Researcher: The target is the Co2+/Mg2+ efflux protein ApaG from Deinococcus: MPRPAPPYQSAALPVRVTVHAQAHHLPQYSRPEGQCFAYVVRLENEDDQTWRLISRYWLITDSKGRCTEVEGEGVVGQQPLLAAGAVFVYDSFVTVPDAPARMAGHYIMENAWGERCQVEISAFRLVVDERLLN

The starting antibody Fv is: VH: QVQLVQSGAEVKKPGASVKVSCKASGYIFTGGYMNWMRQAPGQGLEWMGWINTDQGVPTYADKFQGRVTFTLDTSISTAYMELSRLRSDDTAVYYCARNGELSASSGYFSIWGQGTLVTVSS VL: DVVMTQSPLSLPVTLGQPASISCRSSQSVRFYRGIDRLHWYLQKPGQSPQLLIYEVSNRASGVPDRFSGSGSGTDFTLKISRVEAEDVGVYYCMQSLYIPFTFGQGTKLEIK

Folding the sequences together gives this model.
Amino acid sequence: MPRPAPPYQSAALPVRVTVHAQAHHLPQYSRPEGQCFAYVVRLENEDDQTWRLISRYWLITDSKGRCTEVEGEGVVGQQPLLAAGAVFVYDSFVTVPDAPARMAGHYIMENAWGERCQVEISAFRLVVDERLLN
Amino acid sequence: QVQLVQSGAEVKKPGASVKVSCKASGYIFTGGYMNWMRQAPGQGLEWMGWINTDQGVPTYADKFQGRVTFTLDTSISTAYMELSRLRSDDTAVYYCARNGELSASSGYFSIWGQGTLVTVSS
Amino acid sequence: DVVMTQSPLSLPVTLGQPASISCRSSQSVRFYRGIDRLHWYLQKPGQSPQLLIYEVSNRASGVPDRFSGSGSGTDFTLKISRVEAEDVGVYYCMQSLYIPFTFGQGTKLEIK
Repeated sequence: MPRPAPPYQSAALPVRVTVHAQAHHLPQYSRPEGQCFAYVVRLENEDDQTWRLISRYWLITDSKGRCTEVEGEGVVGQQPLLAAGAVFVYDSFVTVPDAPARMAGHYIMENAWGERCQVEISAFRLVVDERLLN
Repeated sequence: QVQLVQSGAEVKKPGASVKVSCKASGYIFTGGYMNWMRQAPGQGLEWMGWINTDQGVPTYADKFQGRVTFTLDTSISTAYMELSRLRSDDTAVYYCARNGELSASSGYFSIWGQGTLVTVSS
Repeated sequence: DVVMTQSPLSLPVTLGQPASISCRSSQSVRFYRGIDRLHWYLQKPGQSPQLLIYEVSNRASGVPDRFSGSGSGTDFTLKISRVEAEDVGVYYCMQSLYIPFTFGQGTKLEIK
């Protein structure tokens, strides 16, 4: 029996967990019907309390405006616990029908008291020709 | 405890199909990749392909395209590999393996199943 | 397909002596800005393969420091500074830059 999600609560102060993401084209994994990209994510907990990464959400928008949503528990098989000042880095990959594409989303984080927050992931681009002229 | 447990050995006749299961435990099954390899008796390792455990999209090595199918049942954290139109040279130990714990895209295999012997004989 | 060529294919070694295994790829396995996608596995007798070295020189968790990897581009080397009885098995290199991923033929290490 799946456990119900805890209720979302707004924090009294801004949550200071930051996310930086960067993508790299994988031409050797790409096929004519879809382009594959590795993306590397760095989360840094600049807050004074511990936050656990519970789930992820991604919105991927291709060059023709088609949207794909990815949602699931954890990242790379984990729900990492980020103590104050901790950094967590992981990578994964994604396939899109047409590049350039845009990828953005959020993580749901949970503190020791069961309070949840949404940590935004600023959009980053999935670009096939990273050796752009100049 | 992170582990991959595969289904038991199988004996098949030429022309049949075989379906091998790989059950994951000790980690969150989705958000990564499951790889399949095989090893014929006394021979080396051969990569058969992988499947994305979020999107359910497989990639097959060309040699197996048209004969192999990868599927998932995420409700029981299990991946499947089905190989059809079996020949005697498909006799091998079949392995599942997950990608590295922090790097799904790097393509190295940190955890392997115990292997499933498939024997194809007339 | 990228062909991975290991040398030697058979490696009898006296206990306590060093061992060296060569792996050569038919084309560069260098990914973006210097990350070579070349990995080493050990398959002990009767066991599944286990990850030994990833991305040329990084030891997997639990791998003793007598194992080291080096190389770049197309030429790679695995070294064991002092062979122990537990090191017996077949060593495989693998590239993961190009699909299909390909393994070397394997190097069987035996104690003389």

Modeller: Every structure and every effect on binding described here comes from computation, not from measurement.

Researcher: Numbering runs sequentially along each chain, with H: and L: marking the antibody's heavy and light chains and target residues unprefixed. The first step is H:Y33I + H:L102V + H:S105Y. H:Y33 rests on F93 and hydrogen-bonds to its backbone. H:L102 touches F88 and pairs backbones with D91, while H:S105 contacts A38, S92 and F93 and hydrogen-bonds to D91. What happens?

Modeller: Predicted binding is about the same, so the parent sequence stays. H:I33 keeps F93 contact without the hydrogen bond, H:V102 loses F88, and H:Y105 reaches L26 but gives up its bonds to D91. Meanwhile H:N52 bonds to the F93 backbone. Gains and losses may cancel.

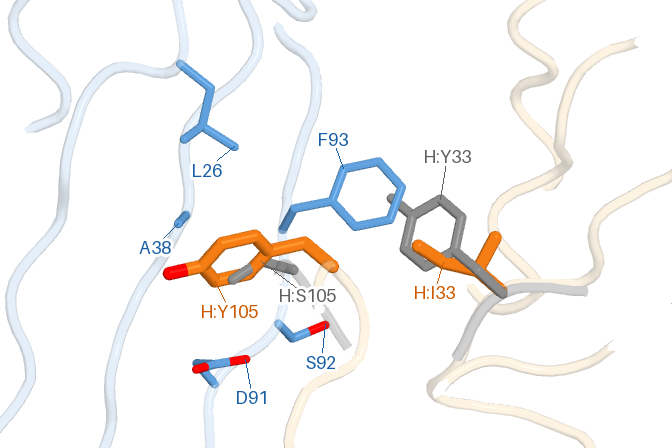
H:S105Y and H:Y33I, with old side chains gray, new ones orange, and target residues L26, A38, D91, S92 and F93 blue. In every panel, a dashed line is a polar contact in that particular model; only those that persist from model to model count as bonds in the text.

Researcher: In CDR-L3, L:S96 hydrogen-bonds to Y29 through its backbone. What does L:S96R do?

Modeller: It is predicted to destabilize the complex greatly and is dropped. The variant has no reliable binding pose, so I can only infer that a long, charged arginine does not fit beside Y29.

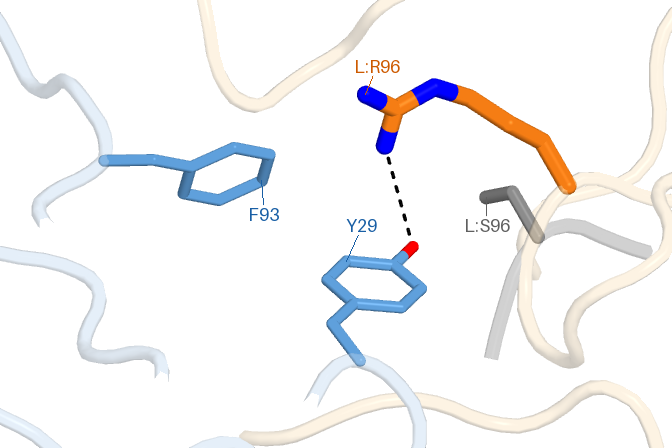
L:S96R with target residues Y29 and F93.

Researcher: And H:G31W? This CDR-H1 glycine just grazes R56 and V76.

Modeller: The variant is expected to be a much weaker binder, and the parent sequence stands. Its placement is too uncertain to assign contacts. Glycine may let the loop approach the target more closely than an indole ring allows.

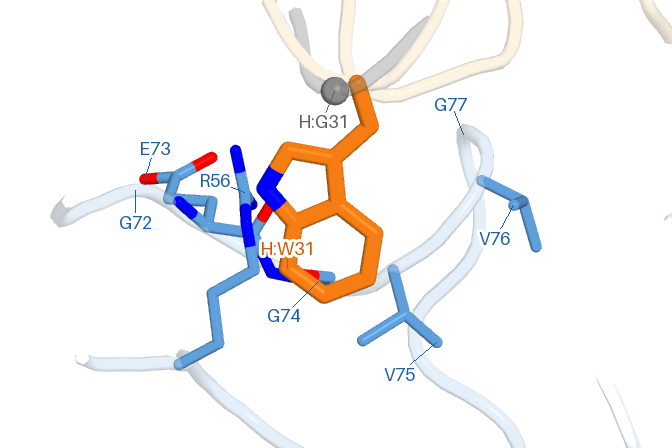
H:G31W laid onto the parent sequence's pose, with target residues R56 and G72 through G77.

Researcher: Next is H:G31F + H:E101L + H:S106M. Besides that same glycine, it replaces H:E101, whose backbone bonds to Q78, and H:S106, which brushes D91.

Modeller: The modelled interaction gets much weaker, and none is kept. Again, no dependable pose emerges. Bulk at H:31 is a plausible cause given the tryptophan result, but this step cannot separate the mutations.

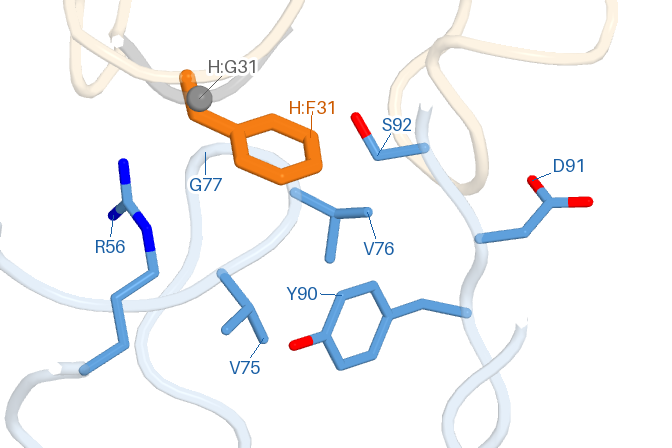
H:G31F with target residues including R56, V76, Y90 and S92.

Researcher: What about H:Y33L alone, replacing the tyrosine that lies against F93 and bonds to its backbone?

Modeller: It is predicted to stabilize the complex greatly, and this becomes the parent sequence. Leucine keeps a hydrophobic contact with F93. In CDR-H2, H:N52 now bonds to the F93 backbone and H:Q55 to the T95 backbone. A smaller side chain may let that loop settle against the target's strand. The isoleucine variant also gained the H:N52 bond, but its different branching or its companion mutations may have cancelled any benefit.

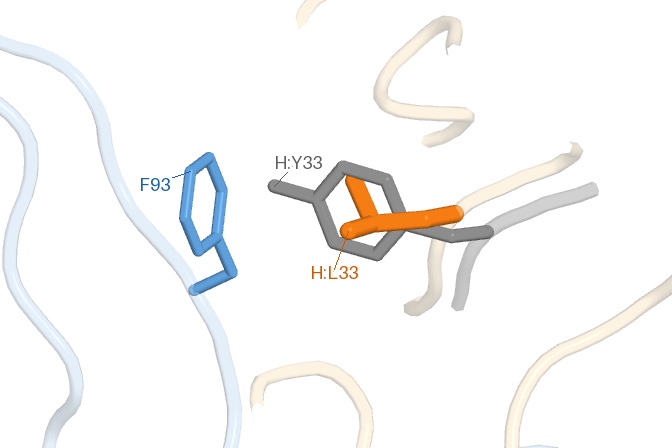
H:Y33L with target residue F93.

Researcher: Then comes H:G31D + H:Q55F + H:S105F. H:G31 now skims R56, V76 and S92. H:Q55 touches V94 and bonds to the T95 backbone, and H:S105 touches A38 and bonds to D91.

Modeller: That is a far poorer predicted binder, so it is set aside. Yet H:D31 bonds to S92 and the V76 backbone, H:F55 enters a hydrophobic patch including Y39, I60 and V70, and H:F105 meets A38, D91 and F93. The bonds from H:Q55 and H:S105 vanish, as does the backbone pairing of H:L102 with D91. Those losses, or the cost of burying an aspartate, may outweigh the added packing.

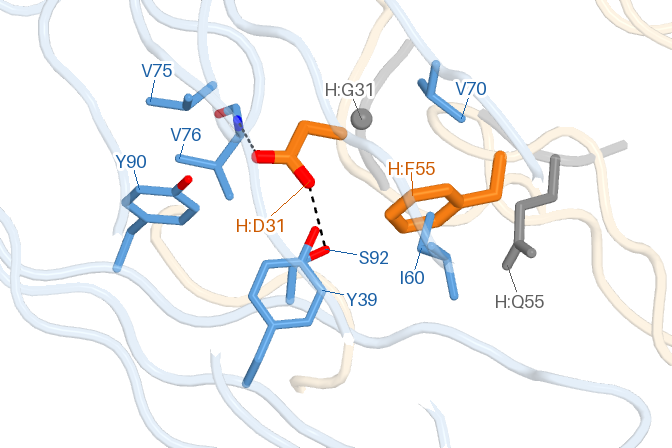
H:Q55F and H:G31D with target residues including Y39, I60, V70, V76 and S92.

Researcher: H:S103 in CDR-H3 also hydrogen-bonds to D91. How does H:S103F fare?

Modeller: Expected affinity is essentially unchanged, and serine stays. The ring lies along V89, Y90 and D91, but the serine's bond goes, and neighbouring H:A104 loses its backbone pairing with D91. It looks like an even trade of hydrogen bonding for packing.

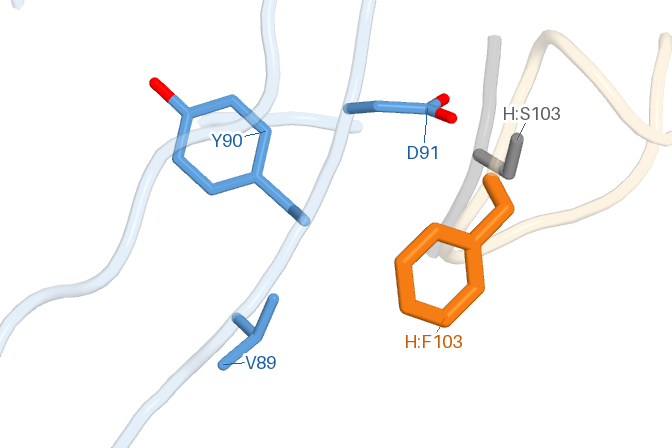
H:S103F with target residues V89, Y90 and D91.

Researcher: And H:S106G, where the serine makes only glancing contact with D91?

Modeller: It is expected to reduce affinity and is not kept. Glycine has no persistent contact with the target. So small a contact change explains little, though serine may help hold the shape of CDR-H3.

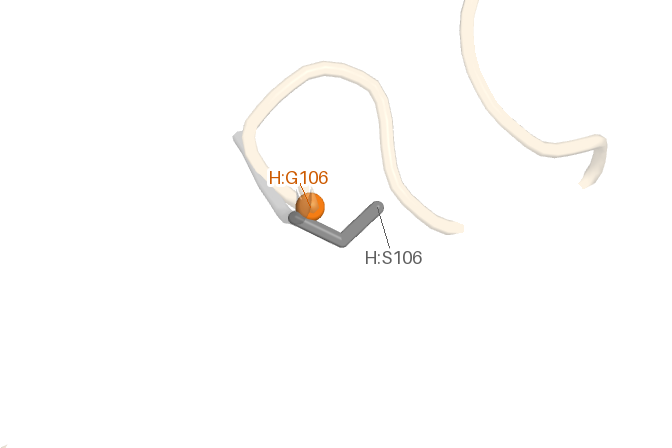
H:S106G, with no target residue close enough to be drawn.

Researcher: In CDR-L3, L:L97 leans against Q28. What follows from L:L97A?

Modeller: The modelled interaction gets stronger, and the mutation joins the parent sequence. The alanine's backbone hydrogen-bonds to Q28, as does that of L:R30, and L:F31 gains contact with Q28 and Y29. Trimming the leucine probably lets the light-chain loops fit closer around this target helix.

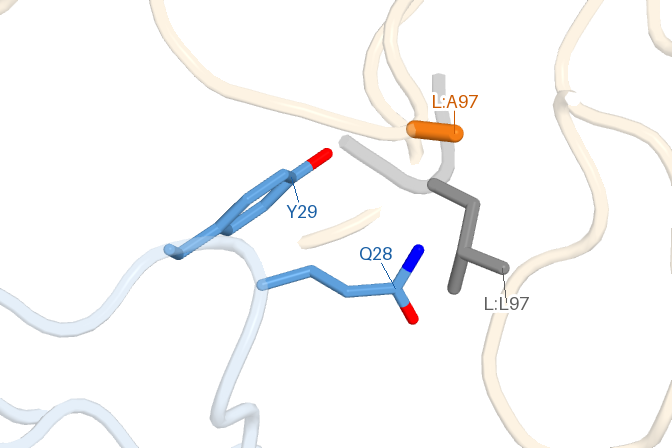
L:L97A with target residues Q28 and Y29.

Researcher: H:G100 has no lasting contact with the target. Does H:G100T change anything?

Modeller: Predicted binding stays level, so glycine remains. Threonine only just reaches V76. The backbones of H:A104 and H:S105 gain bonds to D91, but these bring no evident net benefit.

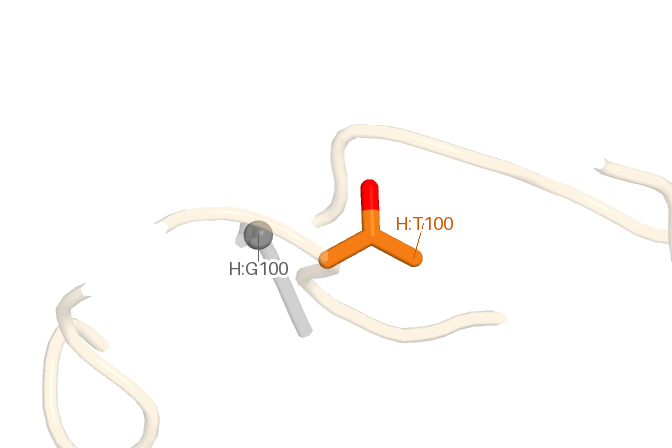
H:G100T, with no target residue near enough to be shown.

Researcher: H:W50 in CDR-H2 touches both Y29 and F93. What about H:W50M?

Modeller: It is a comparable predicted binder and is not carried forward. Methionine keeps Y29 but loses F93, and L:I99 loses contact with R31. A flexible hydrophobic side chain apparently serves about as well as the ring.

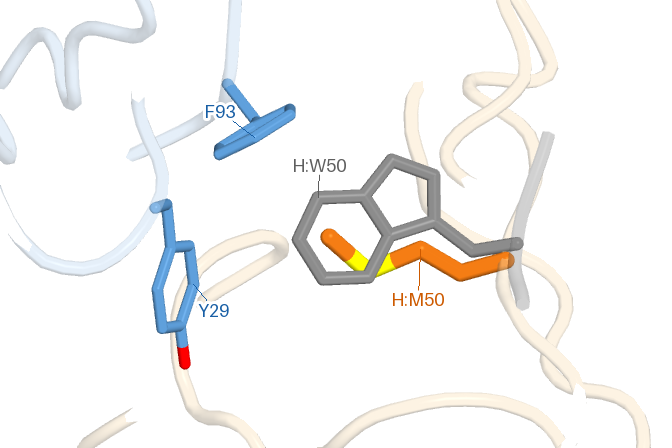
H:W50M with target residues Y29 and F93.

Researcher: L:F31 in CDR-L1 sits against L26, Q28 and Y29. What does L:F31Y do?

Modeller: The modelled interaction hardly changes, and phenylalanine stays. Tyrosine touches the same residues, suggesting that the shared ring does the work and the hydroxyl adds little.

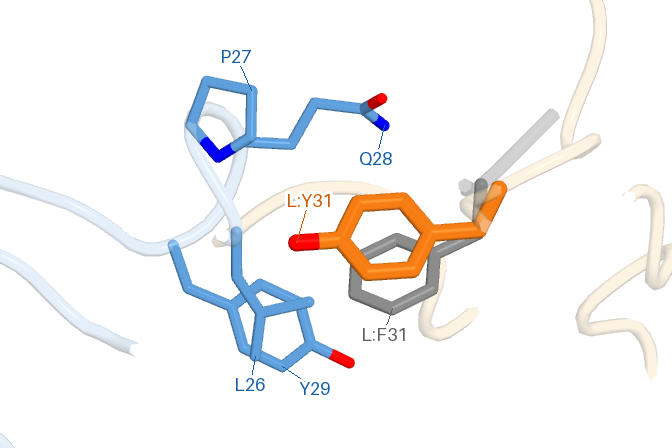
L:F31Y with target residues L26, P27, Q28 and Y29.

Researcher: And L:R33K in the same loop, where arginine lightly touches V40?

Modeller: Expected affinity is similar, so the parent sequence is retained. Lysine keeps both the positive charge and the marginal V40 contact, which probably makes the swap neutral.

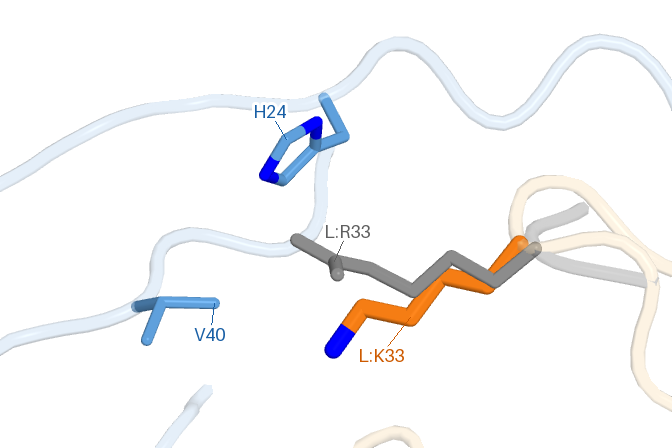
L:R33K with target residues H24 and V40.

Researcher: The next step is H:I28Y + H:S103K + L:A97T. H:I28 in CDR-H1 contacts E73, G77, Q78 and Q79 and pairs backbones with G77. H:S103 bonds to D91, and the L:A97 backbone to Q28.

Modeller: Together they are expected to enhance affinity, and all enter the parent sequence. H:Y28 keeps the isoleucine's contacts and adds a hydrogen bond to Q79. H:K103 only grazes D91, and L:T97 touches Q28 without the backbone bond. Elsewhere, H:Y27 meets G77, H:R98 bonds to the V76 backbone, and the H:A104 backbone bonds to D91. Tyrosine plausibly suits this polar loop by offering both packing and hydrogen bonding, but no mutation can be credited alone.

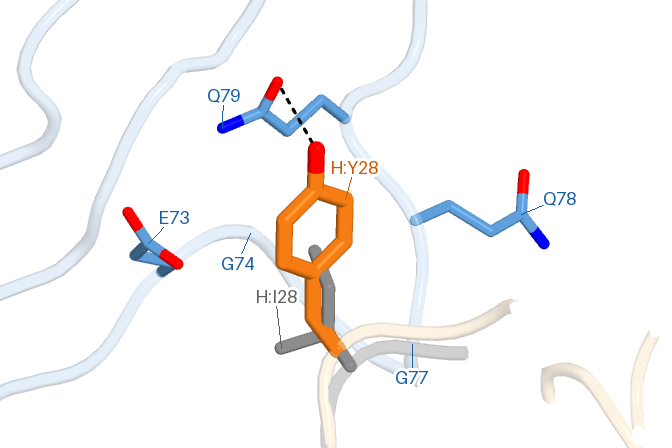
H:I28Y with target residues E73, G74, G77, Q78 and Q79.

Researcher: What about L:F31H, with the phenylalanine still against L26, Q28 and Y29?

Modeller: It is expected to be a weaker binder and is dropped. Histidine retains only faint contact with L26, and the bonds from L:Y32 to Q28 and H:R98 to V76 disappear. Since tyrosine is tolerated, this patch seems to prefer a larger, more hydrophobic ring than imidazole.

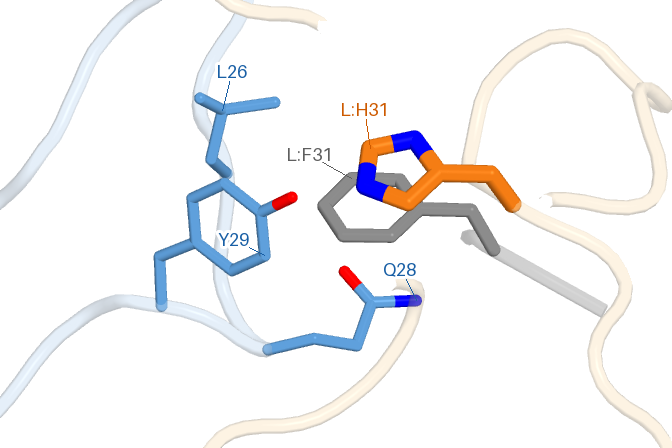
L:F31H with target residues L26, Q28 and Y29.

Researcher: Which design is best overall?

Modeller: The one carrying H:I28Y + H:Y33L + H:S103K + L:L97T relative to the start. It is a far better predicted binder, with a confidently modelled interface: VH: QVQLVQSGAEVKKPGASVKVSCKASGYYFTGGLMNWMRQAPGQGLEWMGWINTDQGVPTYADKFQGRVTFTLDTSISTAYMELSRLRSDDTAVYYCARNGELKASSGYFSIWGQGTLVTVSS VL: DVVMTQSPLSLPVTLGQPASISCRSSQSVRFYRGIDRLHWYLQKPGQSPQLLIYEVSNRASGVPDRFSGSGSGTDFTLKISRVEAEDVGVYYCMQSTYIPFTFGQGTKLEIK

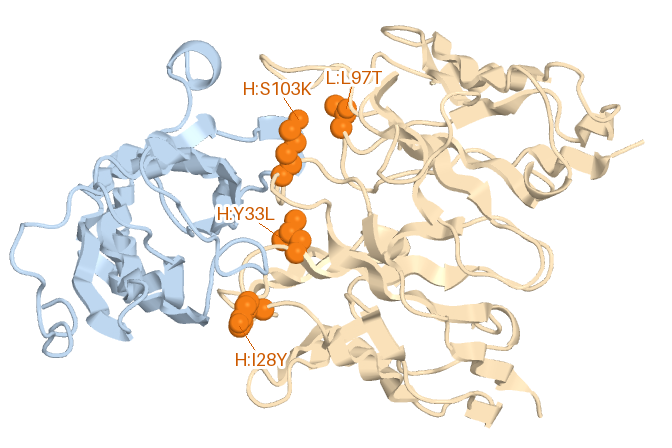
The whole final complex, with the target pale blue, the binder pale orange, and side chains that differ from the start as orange spheres.

Researcher: So what does this target want from a binder?

Modeller: Along the strand from F88 to T95, the predictions favor hydrogen bonds supported by moderate hydrophobic packing. That means leucine at H:33 against F93, polar H:N52 and H:Q55 reaching the target backbone, and H:L102, H:A104 and H:S105 bonding to D91. At the loop from V76 to Q79, the favored design has tyrosine at H:28, while acidic H:D54 pairs with R56. Around Q28 and Y29, the predictions favor phenylalanine or tyrosine at L:31 and something smaller than leucine at L:97. H:50 accepts tryptophan or methionine, and H:103 tolerates varied side chains.

They disfavor arginine at L:96, histidine at L:31 and glycine at H:106. They also favor leaving H:G31 alone: every variant replacing it is a much poorer predicted binder, although only tryptophan appears on its own. Finally, adding aromatic bulk at the expense of hydrogen bonds to the strand brings no predicted gain in these steps.